# Fitting an antibody to a bacterial translation initiation factor

The surface this antibody covers runs from a proline-rich N-terminal stretch, across the face of several strands, to the neighbouring loops. It belongs to a bacterial translation initiation factor. All structures and binding effects here are computed, not measured.

Target sequence: MQPASPPAIRIGRQTAGRGGKGVTVVVGLPLAGPQLEELCKTLKRKCGCGGTVRGRTIEIQGDQRDRLVAELLALGYRDVKKAGG

Starting antibody variable domains: VH: EVQLVESGGGLVQPGGSLRLSCAASGFTFSRYWMNWVRQAPGKGLEWVGEIAVKKYNYTTHYAESVKGRFTISRDDSKNSLYLQMNSLKTEDTAVYYCARAVKDYSGPYGLTIYFDPWGQGTTVTVSS VL: DIVMTQTPLSLSVTPGQPASISCKSSQSLVSINGKNSLNWVLQKPGQSPQRLIYEASNRFSGVPDRFSGSGSGTDFTLKISRVEAEDVGVYYCMQTFDDPTFGQGTKLEIK

Predicted starting complex, target first:
């Protein structure tokens, strides 16, 4: 059986150890390095929240899942899915 | 059976160019990110770079040691991956492997990434 | 780049004895789901690399249960409970948290 491919961009939420606020995490992005940092800046601005790049993921403060799905689709990404739902 | 076969290796002088090919079979090539990994004689494995699938416009990323000199491309209609190597240096001497990246979701947040399969390798020797 | 450091670089083991290989990363490999983007890869003599362990501790299908992986964050270990002749080769840890990087390799030999 062939493994699954290619991955969707997934947007999920993590609250553990976050003092009650939590973060929204974007995984599966086809970006690295400066491109990923530029996207992070854009998403932080669009959400009005703090955020950071960690490895090949972006973390945005709070529960921004619906907003981030919409923003990534508007930026031309296609296979974007809210995780858990 | 899932298979990758590299070709195009050989002897080249410093400053020269060489193009490697990787032929894929037994899976839907166009669905997978592909990678090049190399191994200098008596040394460990070193990632060279990767190329995405069509929906991400075949974007590429490279190790710093080869950036600007190596170009990865693919032809999905031929199930083929390529590595164009320019301005070759003696430290580029290595066996070059192609590898399929498997990216698999495990739960809402998980993304598991590993290489499977690896090709058999093709040898590049850069020597004056 | 994330630097992966393996110890020891060479290991000579009597058949039937255990072996242990350490891999340390220059930064944490744990993702938000608690999983570690750490693979173990084996290269047998004269062969290309082959998959062994994913997510630090999960064996791929066909890998004998004498192989086990453990660890989290920056410290990882591969153990072979009873080394057999077919286990000879070079073992690499590989991270996929960022641009892939490999440890230097640990050469396992039978003495």
């Amino acid at each position: 059986m062939q493994p699954a491919s290619p991955p969707a961009i997934r947007i999920g939420r993590q609250t553990a150890g976050r003092g009650g606020k939590g973060v929204t995490v974007v995984v599966g992005l086809p970006l690295a390095g400066p491109q990923l940092e530029e996207l992070c800046k854009t998403l932080k601005r669009k959400c009005g929240c703090g955020g950071t790049v960690r490895g090949r993921t972006i973390e945005i403060q709070g529960d921004q899942r619906d907003r981030l799905v919409a923003e990534l689709l508007a930026l031309g990404y296609r296979d974007v899915k809210k995780a858990g739902g | 059976e899932v298979q990758l076969v590299e070709s195009g290796g050989g002897l080249v002088q410093p400053g020269g160019s060489l193009r490697l090919s990787c032929a894929a079979s037994g899976f839907t090539f166009s669905r997978y990110w592909m990678n090049w990994v190399r191994q200098a004689p008596g040394k460990g494995l070193e990632w060279v770079g990767e190329i995405a699938v069509k929906k991400y416009n075949y974007t590429t990323h490279y190790a710093e040691s080869v950036k600007g000199r190596f170009t990865i491309s693919r032809d999905d209609s031929k199930n083929s991956l390529y590595l164009q190597m320019n301005s070759l240096k003696t430290e580029d001497t290595a066996v070059y492997y192609c590898a399929r990246a498997v990216k698999d979701y495990s739960g809402p947040y998980g993304l598991t990434i590993y290489f499977d399969p690896w090709g058999q390798g093709t040898t590049v020797t850069v020597s004056s | 780049d994330i630097v992966m450091t393996q110890t020891p670089l060479s290991l000579s083991v009597t058949p039937g004895q255990p072996a242990s290989i350490s891999c340390k990363s220059s930064q944490s490999l744990v993702s938000i789901n608690g999983k570690n983007s750490l693979n173990w890869v084996l290269q047998k003599p004269g062969q290309s690399p082959q998959r062994l362990i994913y997510e630090a501790s999960n064996r791929f299908s066909g890998v004998p249960d004498r192989f086990s992986g453990s660890g989290s964050g920056t410290d990882f270990t591969l153990k072979i409970s009873r080394v057999e002749a077919e286990d000879v080769g070079v073992y690499y840890c590989m991270q996929t948290f960022d641009d892939p990087t490999f440890g230097q390799g640990t050469k396992l030999e039978i003495k």

Numbering is sequential along each chain. Antibody residues are marked heavy or light, and unmarked numbered residues are the target's. Each candidate is made from and compared with the parent, the best design so far.

## Heavy CDR3 and the N-terminal stretch

What does heavy Tyr105→Leu do, in the middle of CDR3? It is predicted to impair binding. The tyrosine lies against Pro7, Ala8 and Arg10 and hydrogen-bonds to the Ala8 backbone. Leucine has neither ring nor hydroxyl, which may be why this candidate has no reliable modelled pose.

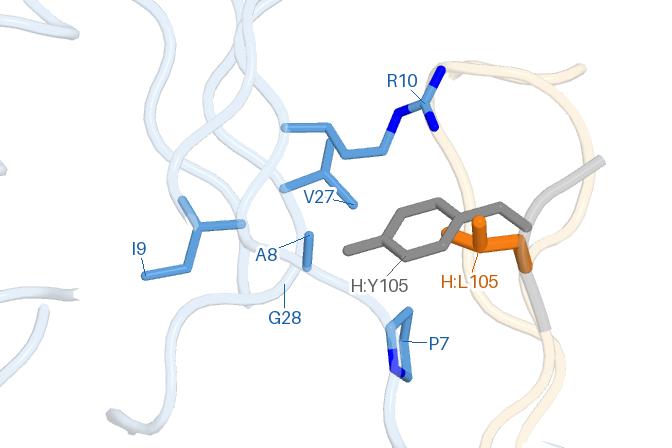
Heavy Tyr105→Leu near Pro7, Ala8 and Arg10, with the old side chain gray, the new one orange and target residues blue. Each close-up shows one of several predicted models, with close polar atoms joined by dashes; the text counts only contacts that most of the models share.

What about heavy Tyr105→Met, together with heavy Tyr32→Ile in CDR1? Computed binding goes down. Heavy Tyr32 only grazes Gln2, Pro3 and Ala4, so the ring of heavy Tyr105 seems the greater loss. The changes come together, however, and the candidate's placement is uncertain, so neither can be singled out.

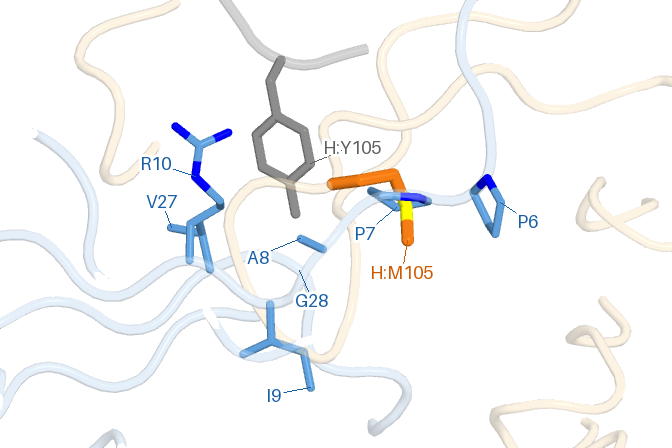
Heavy Tyr105→Met, laid onto the parent's pose, near Pro7, Ala8 and Arg10.

## The light chain around Arg54 and Val25

How does light Phe97→Arg fare, in CDR3? It is predicted to be harmful. The phenylalanine rests on Arg54 and Gly55, and its backbone hydrogen-bonds to that of Arg56. No dependable pose emerges with arginine, whose positive charge plausibly sits badly beside these target arginines.

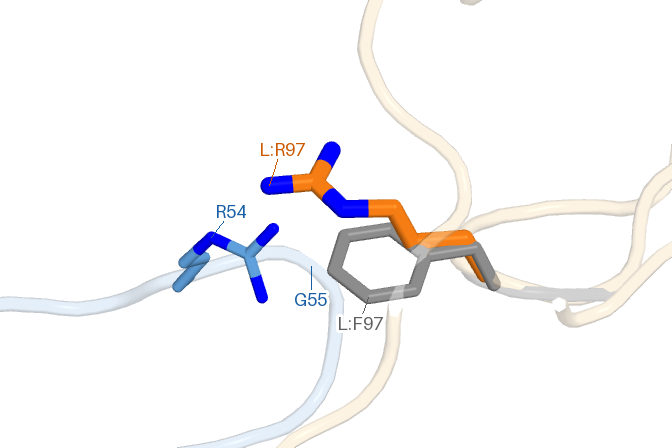
Light Phe97→Arg, laid onto the parent's pose, beside Arg54 and Gly55.

What follows from light Ile32→Ser, in CDR1? Computed binding goes up, and this candidate becomes the parent. Isoleucine simply leans on Val25. Serine keeps that contact and hydrogen-bonds to Glu59 and, through its backbone, to Gln14, while light Asp98 gains a salt bridge with Arg56. A small polar side chain seems to suit this partly polar patch.

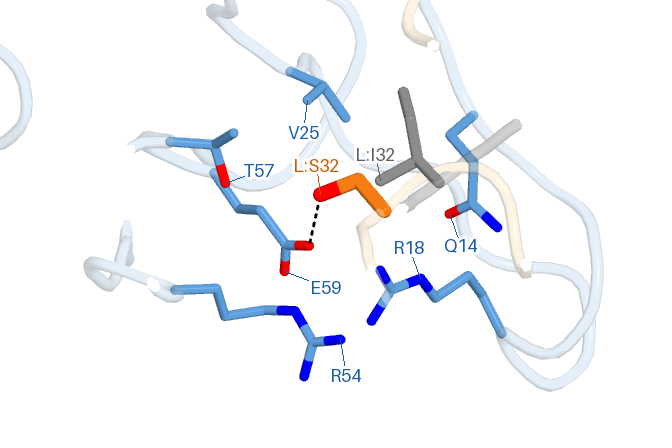
Light Ile32→Ser among Gln14, Val25 and Glu59.

On this parent, what is the effect of light Phe97→Leu? It is predicted to impair binding severely. The packing on Arg54 and Gly55 gives way to an uncertain pose. Leucine is hydrophobic too, so that property alone appears insufficient.

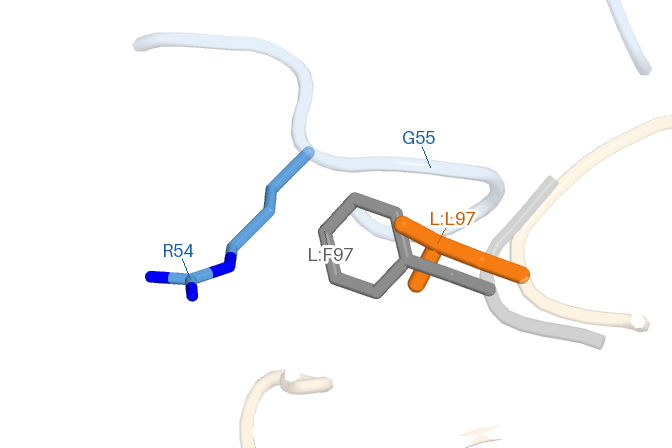
Light Phe97→Leu beside Arg54 and Gly55.

And light Phe97→Ala? Computed binding falls steeply, again without a trustworthy pose. Together, the replacements suggest that the flat ring matters: it can lie over an arginine side chain and the exposed backbone of a glycine, a surface that alanine's methyl group cannot span.

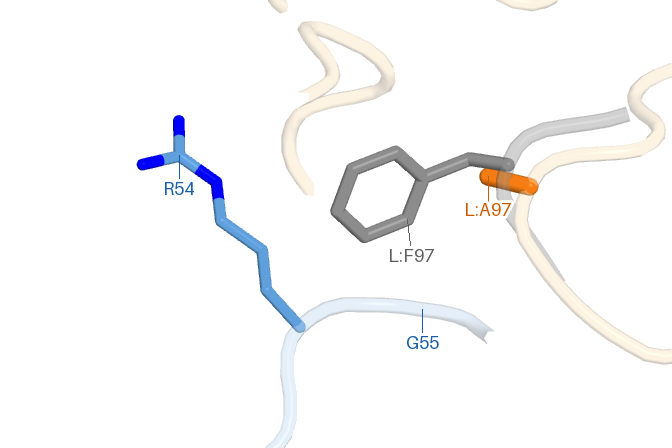
Light Phe97→Ala beside Arg54 and Gly55.

What happens with light Val30→Gly, in CDR1? It is predicted to be harmless but no better, so the parent stays. Valine's backbone hydrogen bond to Arg54 fades to a glancing contact. Elsewhere, light Asp98 loses its salt bridge with Arg56 and heavy Tyr109 gains packing on Gly84. The valine side chain apparently contributes little.

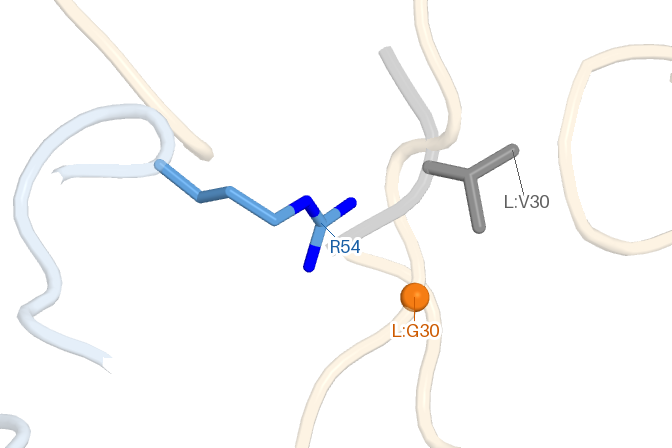
Light Val30→Gly next to Arg54.

Where does light Ser32→Leu lead? It is predicted to be harmful. Leucine cannot reproduce serine's hydrogen bond to Glu59, and the candidate cannot be placed with confidence. Both leucine and isoleucine trail serine here, which points to a preference for small size, polarity or both.

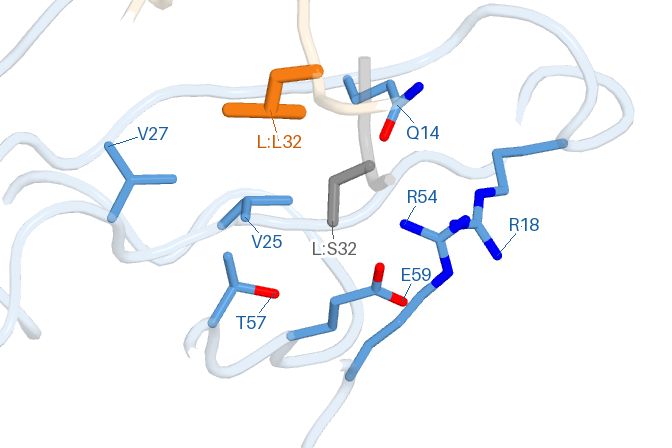
Light Ser32→Leu among Gln14, Val25 and Glu59.

## The CDR3 loops at Arg10 and Arg56

What does heavy Gly107→Asp do? Computed binding goes down. Glycine hydrogen-bonds to Arg10 through its backbone, and although an acid might pair with that arginine, no reliable pose results. Perhaps the loop needs a backbone shape that glycine adopts more easily.

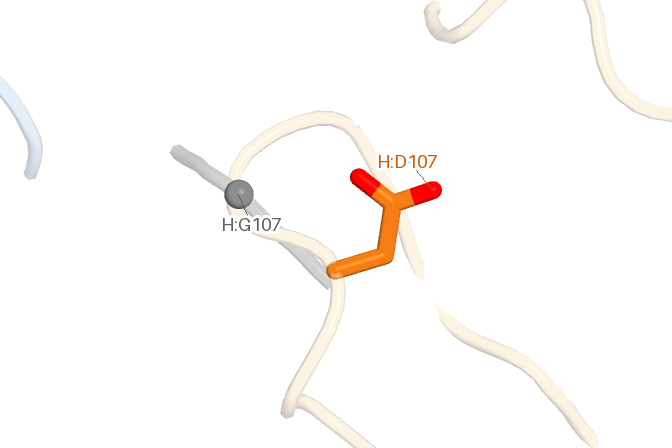
Heavy Gly107→Asp, laid onto the parent's pose, with no target residue close enough to draw.

How about heavy Tyr105→Trp? It is predicted to be helpful and is carried forward. Tryptophan gives up the hydrogen bond to Ala8 but still lies on Ala8 and Arg10, and also reaches Val27. New hydrogen bonds link heavy His61 to Gln35, the heavy Pro108 backbone to Arg10, and heavy Tyr109 to the Arg13 backbone, replacing its packing there. Given the leucine and methionine candidates, this site seems to favor a broad aromatic face.

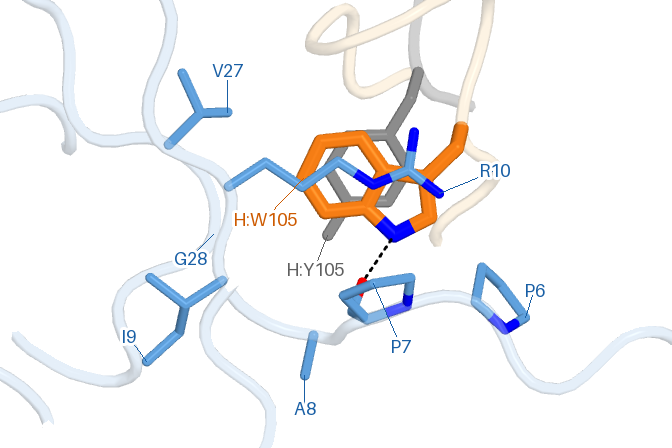
Heavy Tyr105→Trp near Ala8, Arg10 and Val27.

What comes of pairing heavy Asp104→Phe with light Asp99→Leu, one in each CDR3? The pair is predicted to improve binding greatly, giving a new parent. Heavy Asp104 has no steady partner, whereas phenylalanine packs against Met1. Light Leu99 trades a salt bridge with Arg56 for contact with Ala32. Covering nonpolar surface may outweigh the lost charge pair, though neither change is tested alone.

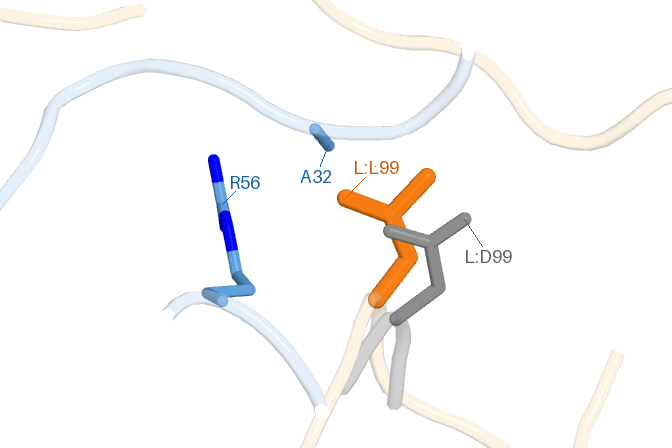
Light Asp99→Leu near Ala32 and Arg56.

## The heavy loops along the N-terminal stretch and strands

Does heavy Arg31→Asn, in CDR1, alter the picture? Computed binding is about level, and the parent is retained. Arginine lies along Ser5 and Pro6, while the shorter asparagine meets only Pro6. The extra reach seems dispensable.

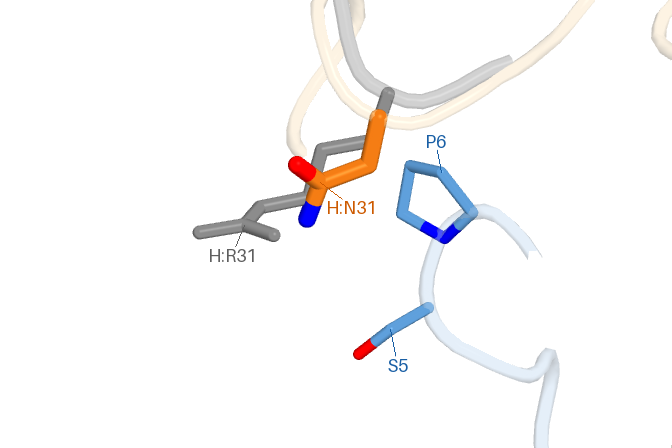
Heavy Arg31→Asn beside Ser5 and Pro6.

What if CDR3 takes heavy Gly107→Glu, heavy Leu111→Asn and heavy Tyr114→Trp at once? The set is predicted to impair binding. Glutamate only brushes Arg10, and the backbone hydrogen bonds from heavy Gly107 and heavy Pro108 to that arginine disappear. Asparagine skims Val27 where leucine packs against it, and tryptophan loses tyrosine's contact with Met1. Gains elsewhere, including heavy Tyr56 against Ile9, apparently do not compensate. The blame cannot be divided, though the glutamate echoes the earlier aspartate.

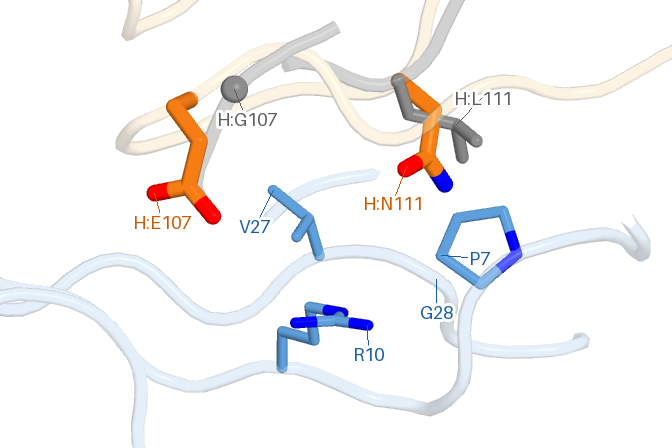
Heavy Leu111→Asn and heavy Gly107→Glu with Pro7, Arg10, Val27 and Gly28.

What does heavy Lys103→Phe bring to CDR3? It is predicted to be harmless, with no clear gain, so lysine stays. Both side chains rest on Pro7. Phenylalanine adds packing on Ala4 and backbone hydrogen bonds to Ala4 and Ser5, while heavy Trp105 leaves Pro7 and bonds to the Gln2 backbone. The contacts do not explain why this richer interface fares no better.

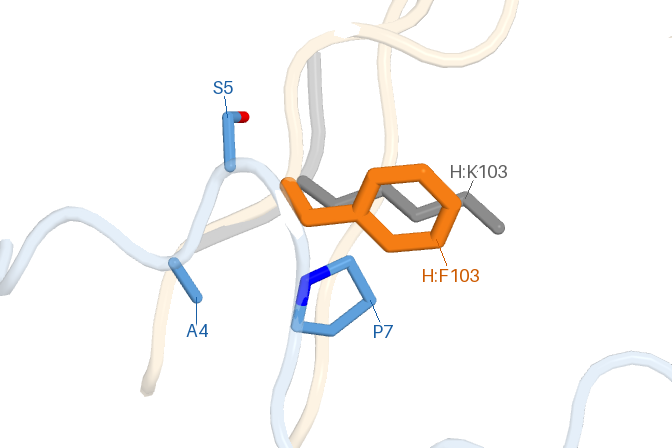
Heavy Lys103→Phe near Ala4, Ser5 and Pro7.

How do heavy Trp33→Tyr in CDR1 and heavy Trp105→Tyr and heavy Tyr109→Thr in CDR3 behave together? Computed binding goes up, and all three are kept. Heavy Tyr33 meets Pro7, where tryptophan meets Pro30. Heavy Tyr105 gives up Pro7 and Val27, keeps Arg10, lies along Gln2, Pro3 and Ala4, and hydrogen-bonds to the Gln2 and Ala8 backbones. Heavy Thr109 retains Gly12 and Val25, adds Arg13 and Gln14, and hydrogen-bonds to the latter. The gain belongs to the combination, so it does not show that tyrosine alone beats tryptophan at heavy position 105.

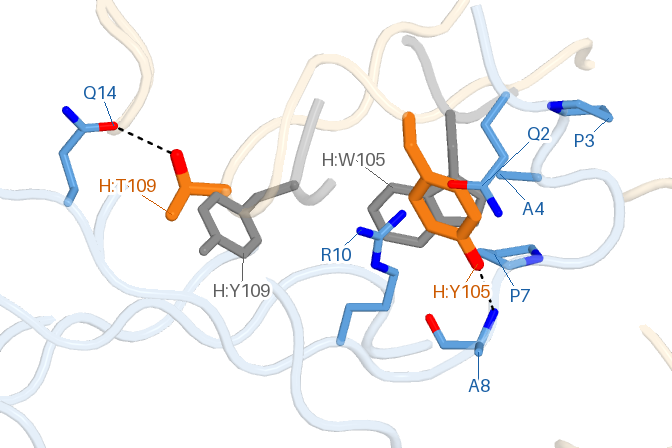
Heavy Trp105→Tyr and heavy Tyr109→Thr with Gln2, Ala8, Arg10 and Gln14.

## The whole interface

That candidate is the best overall, with a confidently modelled interface and predicted binding far above the start. It differs by heavy Trp33→Tyr, heavy Asp104→Phe, heavy Tyr109→Thr, light Ile32→Ser and light Asp99→Leu.

Its sequences: VH: EVQLVESGGGLVQPGGSLRLSCAASGFTFSRYYMNWVRQAPGKGLEWVGEIAVKKYNYTTHYAESVKGRFTISRDDSKNSLYLQMNSLKTEDTAVYYCARAVKFYSGPTGLTIYFDPWGQGTTVTVSS VL: DIVMTQTPLSLSVTPGQPASISCKSSQSLVSSNGKNSLNWVLQKPGQSPQRLIYEASNRFSGVPDRFSGSGSGTDFTLKISRVEAEDVGVYYCMQTFDLPTFGQGTKLEIK

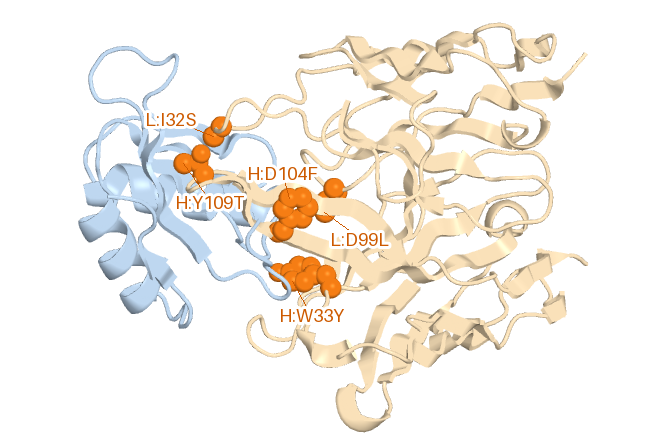
The final complex, with the target pale blue, the antibody pale orange and side chains that differ from the start as orange spheres.

So what does this target want? The predictions favor aromatic anchors: phenylalanine at light 97 over Arg54 and Gly55, and tyrosine or tryptophan at heavy 105 against Arg10. They also favor a small polar residue at light 32 near Glu59, and glycine at heavy 107. In combination, they favor hydrophobic side chains at heavy 104 and light 99, facing Met1 and Ala32, and likewise heavy Tyr33 and heavy Thr109 alongside heavy Tyr105. Modelled salt bridges from heavy Glu50 to Arg56 and heavy Lys55 to Asp79 persist, though no candidate tests them.

Light 30, heavy 31 and heavy 103 tolerate the replacements tried. What the predictions discourage is removing the ring at light 97 or heavy 105, putting a bulky aliphatic side chain at light 32, or placing an acid at heavy 107.